# A Minibinder Against a Core-Binding Domain Protein

The target was the core-binding (CB) domain-containing protein from an Anaerolineae bacterium.

Target sequence: MSDLVKLGLYELVWNHPPLPDGELLAKVASPHARRTYQQAIKRFYGCIERDPWLVTPPAIEDYKATLLYAYAPAVVAVHLQVIRALYDEAVQRGLLPSNPAAKTSLPALSPERGVRLPPRALAAERAAHLPRHTHAGRRERALSLIALHTALSDEEVNALRVGDFLAEEGQGVLYVRRAEGRPPVRVVLPDEAKAALDAYLQERAVTDESPLFSSSPSWSQTAPPAPATDGRA

Starting binder sequence: MSSSKSSEEEMLELALGLLAYLAAEAGDGDDDDVRMVLSFFFDNASEKQREKVYKELREYFKKNGNDELLELLDEFYFRR

This is the structural model for those sequences.
Amino acid sequence: MSDLVKLGLYELVWNHPPLPDGELLAKVASPHARRTYQQAIKRFYGCIERDPWLVTPPAIEDYKATLLYAYAPAVVAVHLQVIRALYDEAVQRGLLPSNPAAKTSLPALSPERGVRLPPRALAAERAAHLPRHTHAGRRERALSLIALHTALSDEEVNALRVGDFLAEEGQGVLYVRRAEGRPPVRVVLPDEAKAALDAYLQERAVTDESPLFSSSPSWSQTAPPAPATDGRA
Amino acid sequence: MSSSKSSEEEMLELALGLLAYLAAEAGDGDDDDVRMVLSFFFDNASEKQREKVYKELREYFKKNGNDELLELLDEFYFRR
């Protein structure tokens, strides 16, 4: 909760009543689930920098991106579902005409999806806060530093192979393949990005022809494929 | 495109993401985050989804010898 909510000043500052937290929480069947809802709502209020009654779909997208810097996609999915339920409660009660979180998709959880770069604006915070001791954290940290320091697209990063990442004169270099017939573009990486890629690759059994980034976490071999991936744009 | 996934489809995707999360963070993840995801899923899923996901996760952890996660999975499944 923000300091303004804790001090009971929320309505005076925003000139609106609070969202129907209490009504939502009363519908939650178990005390454990209720604590989960409370925690997710508290984090939402602490992170948004505007009146919750005036939150828009782009603001929810920004919140999703912010959460993905600190938390695994499954945790983010729980947070977004709680926030969607909160605004659904407001809509059901006639307090809002529409739910600003209704169309925000949950983060990609399927291991068969391609690599997606984080938004450049948020990449520095992701790189600083991601765990460095897990495979997923090393992967996502390397992706964040690429997003921060290069202009590469998702498609270009998905096309990179391990052999495209080289050390030249002590500097990390990516050779990025372009459209047919064009020579690769040479992209020099700062030391931090090189170190992150080295740490990510250190634990992998790869060849020069292996994709630089795996398309999914290491668990993809233990789950059946998602029923359909044709729902992607 | 206003693709509206059913709540069942969203819960199935969450269940697969739960499996990925637990497999990646087994024993070393933030205990509060693991408990949050398990609690949310098993308290909000349908009985059909609960049973299907429980069977799949239990078999996976049993195959991999992860007794700690088996015990945690049983805690959240059976406390309802």

Every structure and effect described here was computed, and none was confirmed by experiment.

## 1. Y21W and F40L

With Y21W and F40L, binding was predicted to be worse than for the starting design, which served as the reference. The first mutation enlarged an aromatic side chain in binder helix 1, and the second removed a ring from helix 2. Neither design could be placed reliably on the target, so contacts offered no explanation. Both mutations were discarded.

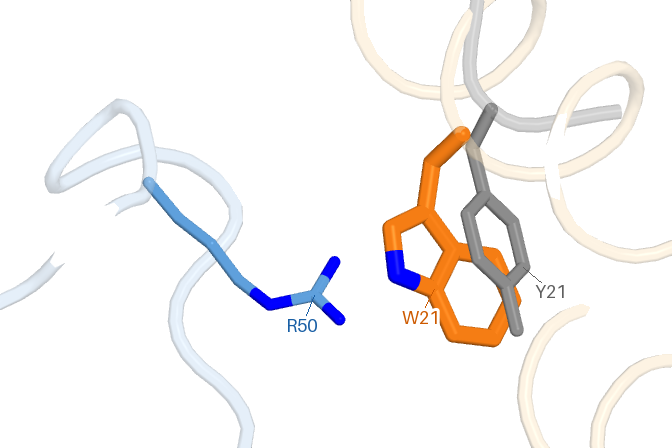
Y21W near target R50, with the old binder laid onto the new pose; the old side chain is gray, the new one orange and target residues blue. Throughout, dashed lines are the polar contacts of just the one model drawn; a bond that most other predictions lack is treated as absent in the text.

## 2. A23L

The A23L variant was modelled to engage the target less strongly than the reference did. Leucine added hydrophobic bulk to binder helix 1, but the binding geometry was uncertain with either residue, and the loss could not be traced to a contact. Alanine was retained.

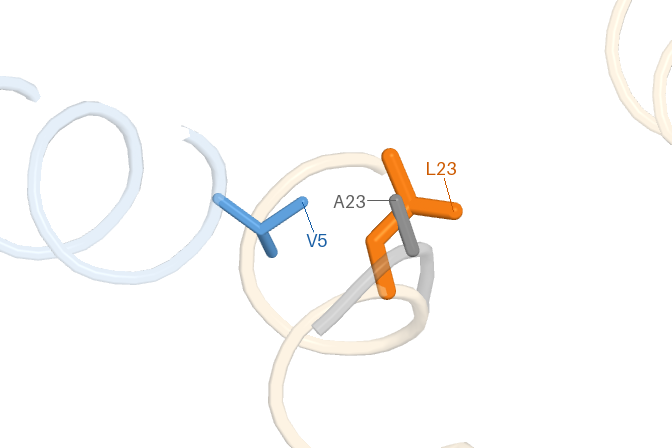
A23L near target V5, with the old binder laid onto the new pose.

## 3. L14S

This variant carried L14S, which diminished predicted binding. Serine is smaller, more polar and less favorable to a helix than leucine, so binder helix 1 may have lost stability or useful nonpolar surface. No dependable pose was available to support that inference. Leucine stayed.

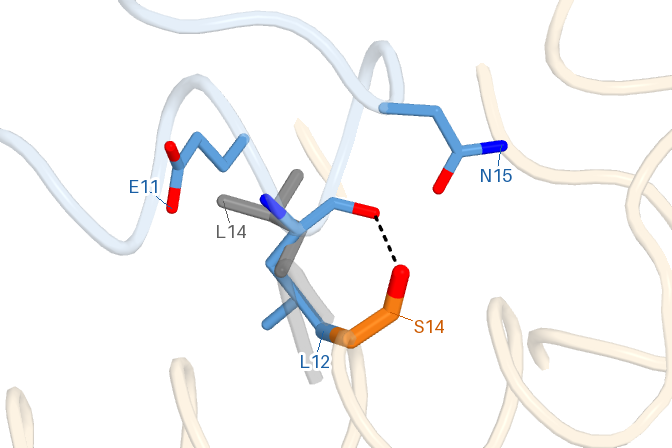
L14S near target E11, L12 and N15, with the old binder laid onto the new pose.

## 4. D33E and M36F

Taken together, D33E and M36F gave a variant expected to bind less tightly than the reference. Both lay in binder helix 2, where one lengthened an acidic side chain and the other replaced a flexible thioether with a ring. The interface remained undefined, and this variant could not separate their effects. The pair was dropped.

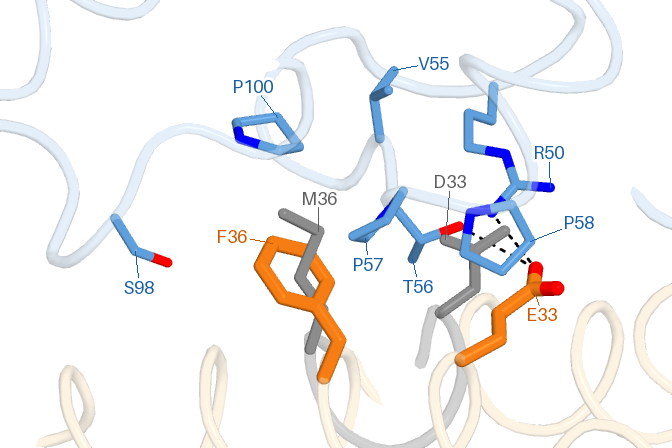
M36F and D33E near target R50, V55, T56, P57 and P58, with the old binder laid onto the new pose.

## 5. D33E

The effect of D33E alone on computed affinity was detrimental. The mutation preserved the charge and added only a methylene group, and without a trustworthy pose its cost went unexplained. It may have contributed to the preceding loss. The binder kept D33.

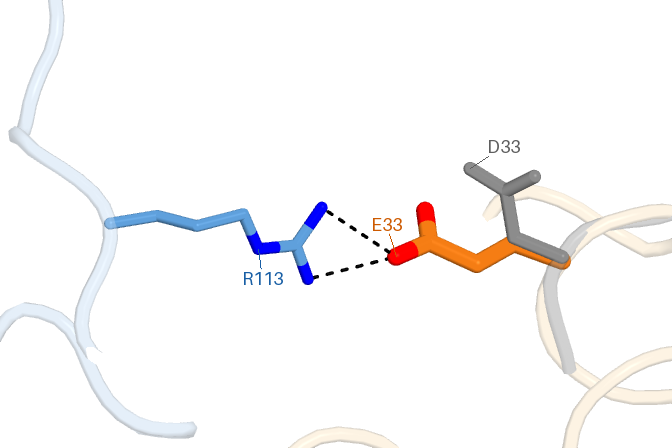
D33E near target R113, with the old binder laid onto the new pose.

## 6. G17E

G17E weakened predicted affinity for the target. It introduced both bulk and negative charge where binder helix 1 had carried no side chain. Either could have been unfavorable, but the complex was too uncertain to show which. The starting design remained the reference.

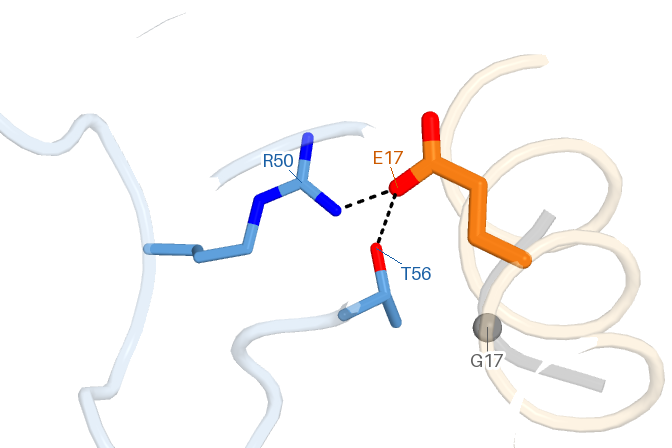
G17E near target R50 and T56, with the old binder laid onto the new pose.

## 7. E10A and E13D

With E10A and E13D, modelled binding was worse. Binder helix 1 lost a carboxylate at position 10, while the one at position 13 moved closer to the backbone. No reliable contacts emerged to implicate either mutation, and neither was kept.

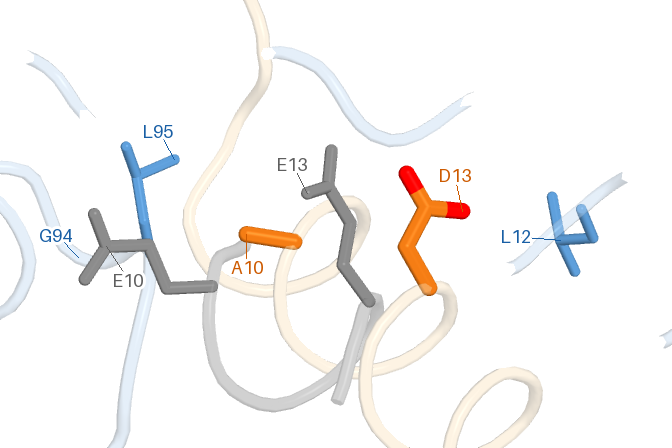
E10A and E13D near target L12, G94 and L95, with the old binder laid onto the new pose.

## 8. S6H

The S6H variant was predicted to engage the target more strongly than the reference did. With serine in this loop ahead of helix 1, the binder had found no convincing position. With histidine it took up a defined one, in which binder H6 formed a hydrogen bond to target Y37 and rested against target Q81.

An imidazole reaches farther than a serine hydroxyl and combines hydrogen bonding with a flat packing surface, which may have helped settle the binder at this site. The variant became the reference.

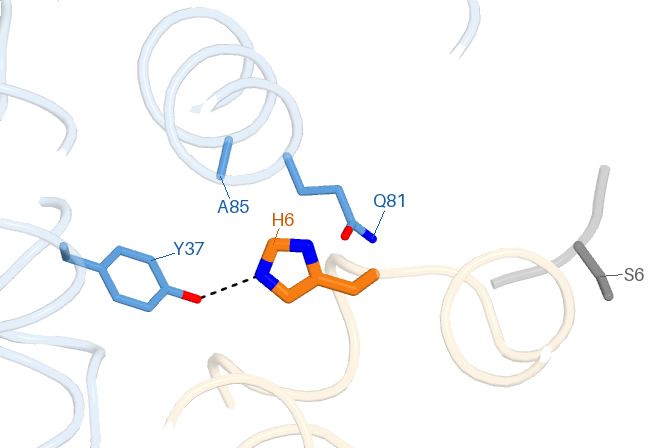
S6H near target Y37, Q81 and A85, with the old binder laid onto the new pose.

## 9. E10Y

The mutation examined here was E10Y, and it greatly diminished predicted binding. In the reference, E10 of binder helix 1 formed a salt bridge with target R84 and lay against target L106. With tyrosine, the binder could no longer be positioned with confidence.

A phenol ring offers nonpolar surface but no negative charge to pair with arginine. Loss of the salt bridge was therefore a likely cause, perhaps compounded by the added bulk. Glutamate was retained.

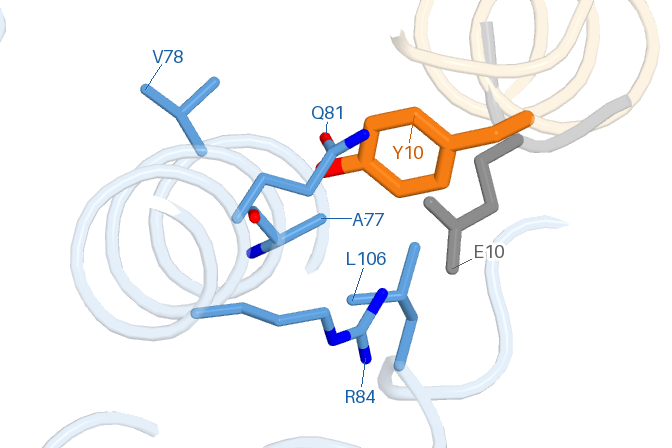
E10Y near target Q81, R84 and L106, with the variant laid onto the earlier pose.

## 10. L16K and M36F

Together, L16K and M36F produced a variant expected to bind far more tightly than the reference. Binder L16, in helix 1, had only grazed target L109, and lysine made no persistent target contact. In helix 2, binder M36 had sat among target T36, A40, V78 and H79. Phenylalanine preserved those contacts and also reached target Q39 and V75, suggesting that a broad, rigid ring filled this largely nonpolar patch more completely.

The binder also moved. Its H6 gained packing against target Y37 and a hydrogen bond to the backbone of target Q81, and its E10 came against Q81 as well. Binder L14 parted from target A74, and binder A20 from target W219.

The contacts pointed toward M36F, but it was never tested alone, and it had appeared in an unfavorable pair with D33E before the binder had a defined pose. Both mutations were carried forward.

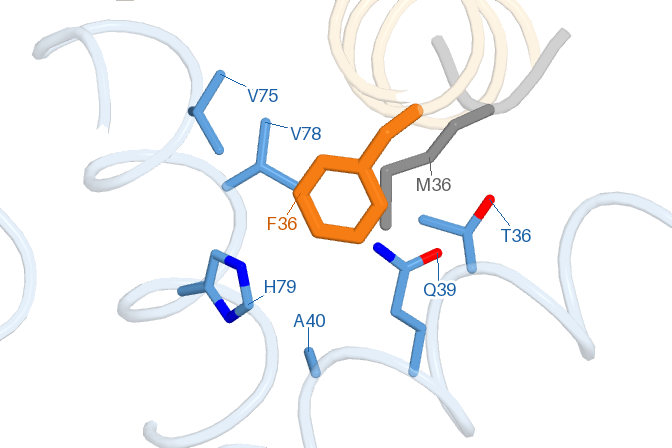
M36F among target T36, Q39, A40, V75, V78 and H79.

## 11. D43Q and N64L

The combined effect of D43Q and N64L on predicted affinity was severely detrimental. Binder D43, in helix 2, had formed a hydrogen bond to target S30 and touched target A33, whereas binder N64, in helix 3, had no lasting target contact. The variant lacked a reliable binding geometry.

Replacing the carboxylate with a neutral amide may have weakened the hold on the target loop, although leucine at position 64 could also have disturbed the binder itself. Both were discarded.

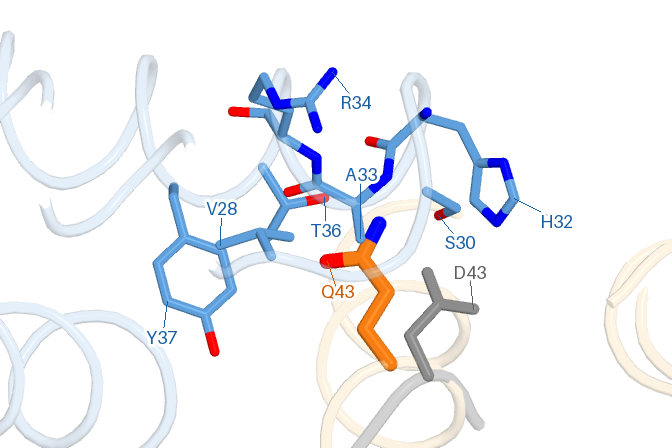
D43Q near target V28, S30, H32 and A33, with the variant laid onto the earlier pose.

## 12. D43E and R79E

D43E with R79E improved computed affinity. Whereas binder D43 had contacted target S30 and A33, the longer E43 lay along V28, A29 and A33 and formed hydrogen bonds to the backbone of A29 and S30. A carboxylate is a good acceptor for the exposed amides of a loop, and the extra reach plausibly helped. In helix 4, binder R79 had contacted target H32 through packing and a hydrogen bond; E79 made both kinds of contact with target S30 instead.

As the pose adjusted, binder L14 regained target A74, binder V37 met target V78, and binder S39 met target H32. Binder H6 lost its interactions with target Y37 and its hydrogen bond to the Q81 backbone, so these were apparently dispensable here. The gain could not be assigned to either mutation alone, and both entered the reference.

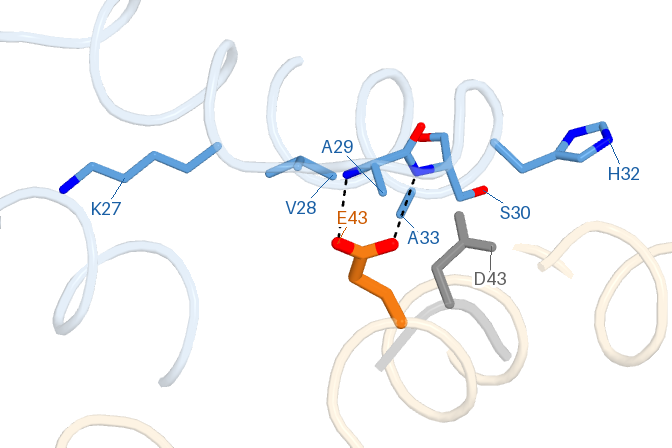
D43E beside target K27, V28, A29, S30, H32 and A33.

## 13. L14S and F40I

With L14S and F40I, predicted binding was far worse. Binder L14 had covered target A74 and V78, while binder F40 had nestled among target Y37, V78, Q81 and V82. The variant had no dependable pose.

Both mutations removed nonpolar surface around target V78, probably undermining the hydrophobic center of the interface. Since L14S had already been unfavorable alone in the starting design, the share due to F40I remained unknown. Neither was kept.

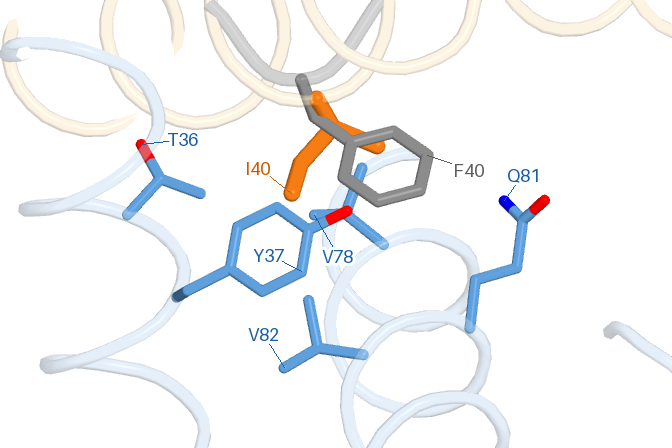
F40I near target Y37, V78, Q81 and V82, with the variant laid onto the earlier pose.

## 14. N44D

The N44D variant was modelled to engage the target much less strongly than the reference did. Asparagine and aspartate at this position in binder helix 2 both formed a hydrogen bond to target Y37, so the local contact did not explain the result.

The losses appeared in helix 4 as the binder shifted: its E75 lost a hydrogen bond to target H32, and its E79 separated from target S30. An additional negative charge next to binder E43 may have disfavored the earlier arrangement. Asparagine was retained.

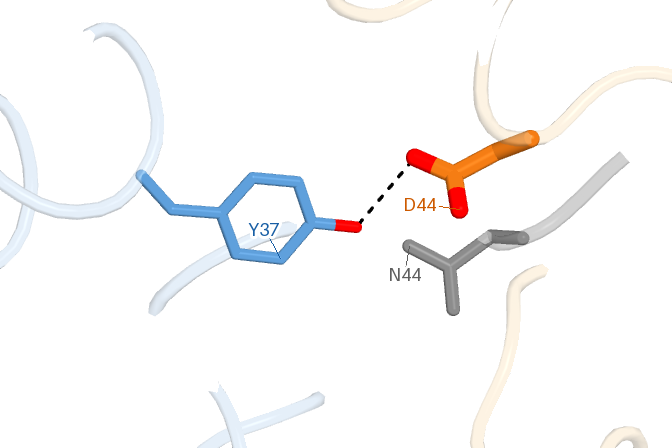
N44D beside target Y37.

## 15. F40M and E79I

Here F40M was combined with E79I, and predicted binding fell sharply. Methionine removed the binder's ring from among target Y37, V78, Q81 and V82, and the isoleucine side chain could not reproduce the hydrogen bond from binder E79 to target S30. Either change might have accounted for the loss, but the variant's placement was too uncertain to distinguish them. The reference stood.

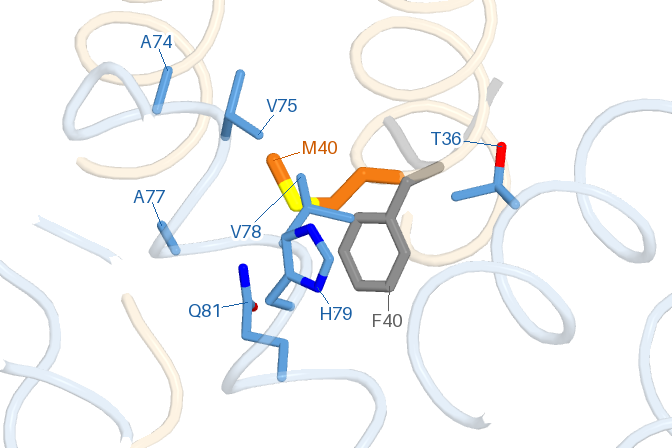
F40M near target T36, V75, V78 and Q81, with the variant laid onto the earlier pose.

## 16. R35K

Taken alone, R35K gave a variant expected to bind about as tightly as the reference. At this position in binder helix 2, arginine and lysine each only brushed target T36. A shift in pose brought binder E79 against target P31 without evident benefit. The result was consistent with a charge-conserving exchange at the rim of the interface, and arginine stayed.

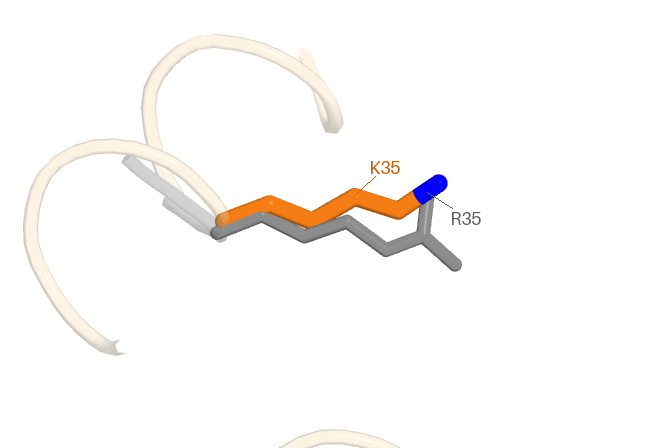
R35K, with no target residue close enough to be drawn.

## 17. G17T

G17T had essentially no effect on computed affinity. Binder G17 had made only glancing contact with target A74 and L109, whereas threonine settled against target P73 and A74 as the pose changed. The added packing brought no net gain, perhaps because the accompanying movement offset it. The mutation was not adopted.

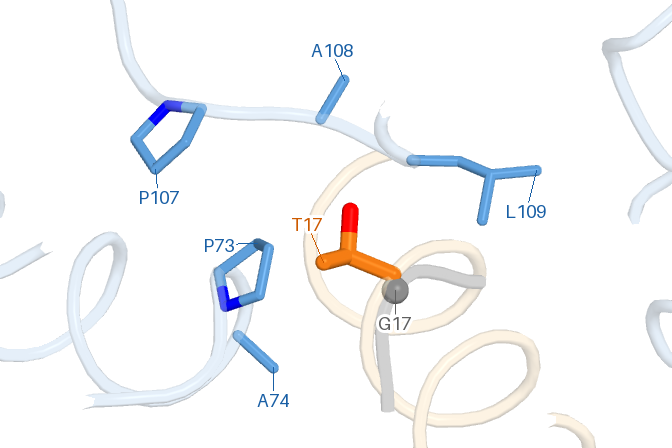
G17T near target P73, A74 and L109, with the old binder laid onto the new pose.

## 18. A24F

A24F left predicted affinity about as it was. Binder A24, in helix 1, had rested against target P217. After a shift in pose, phenylalanine merely skimmed target S214. The larger side chain apparently found no pocket in which to bury its surface, and alanine was retained.

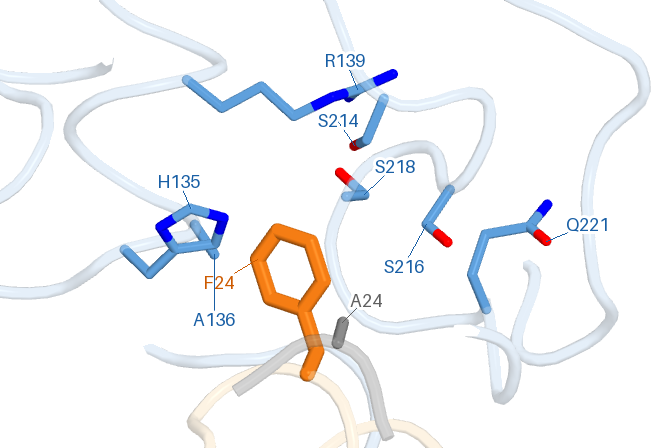
A24F near target R139, S214, S216, S218 and Q221.

## What the predictions favor

The best design was variant 12, which carried S6H, L16K, M36F, D43E and R79E. It had a confidently modelled interface and was predicted to bind far better than the starting design.

Final binder sequence: MSSSKHSEEEMLELAKGLLAYLAAEAGDGDDDDVRFVLSFFFENASEKQREKVYKELREYFKKNGNDELLELLDEFYFER

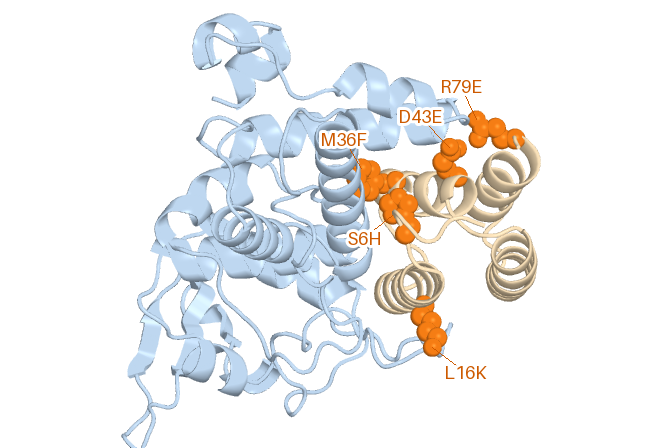
The final complex, with the target pale blue, the binder pale orange and the side chains that differ from the start as orange spheres.

The predictions favor a hydrophobic center laid over the target helix bearing A74, V75, V78 and V82. The binder supplies it with aromatic rings at positions 36 and 40, flanked by aliphatic L14 and V37. Every variant that replaced F40 fared worse, although the evidence for both rings comes from paired mutations.

Around that center, the favored binder residues are polar and specifically matched: an acid at position 10 for target R84, a neutral amide at 44 for target Y37, and histidine at 6 against target Q81. Binder glutamates at 43, 75 and 79 hold the target segment from V28 to A33 through hydrogen bonds and packing.

The predictions argue against removing the charge at binder position 10, introducing a negative one at 44, or placing a small polar residue at 14. Less directly, they also disfavor uncharged residues at 43 and 79. The mutations tried at 35 and 24, and threonine at 17, offered no predicted gain.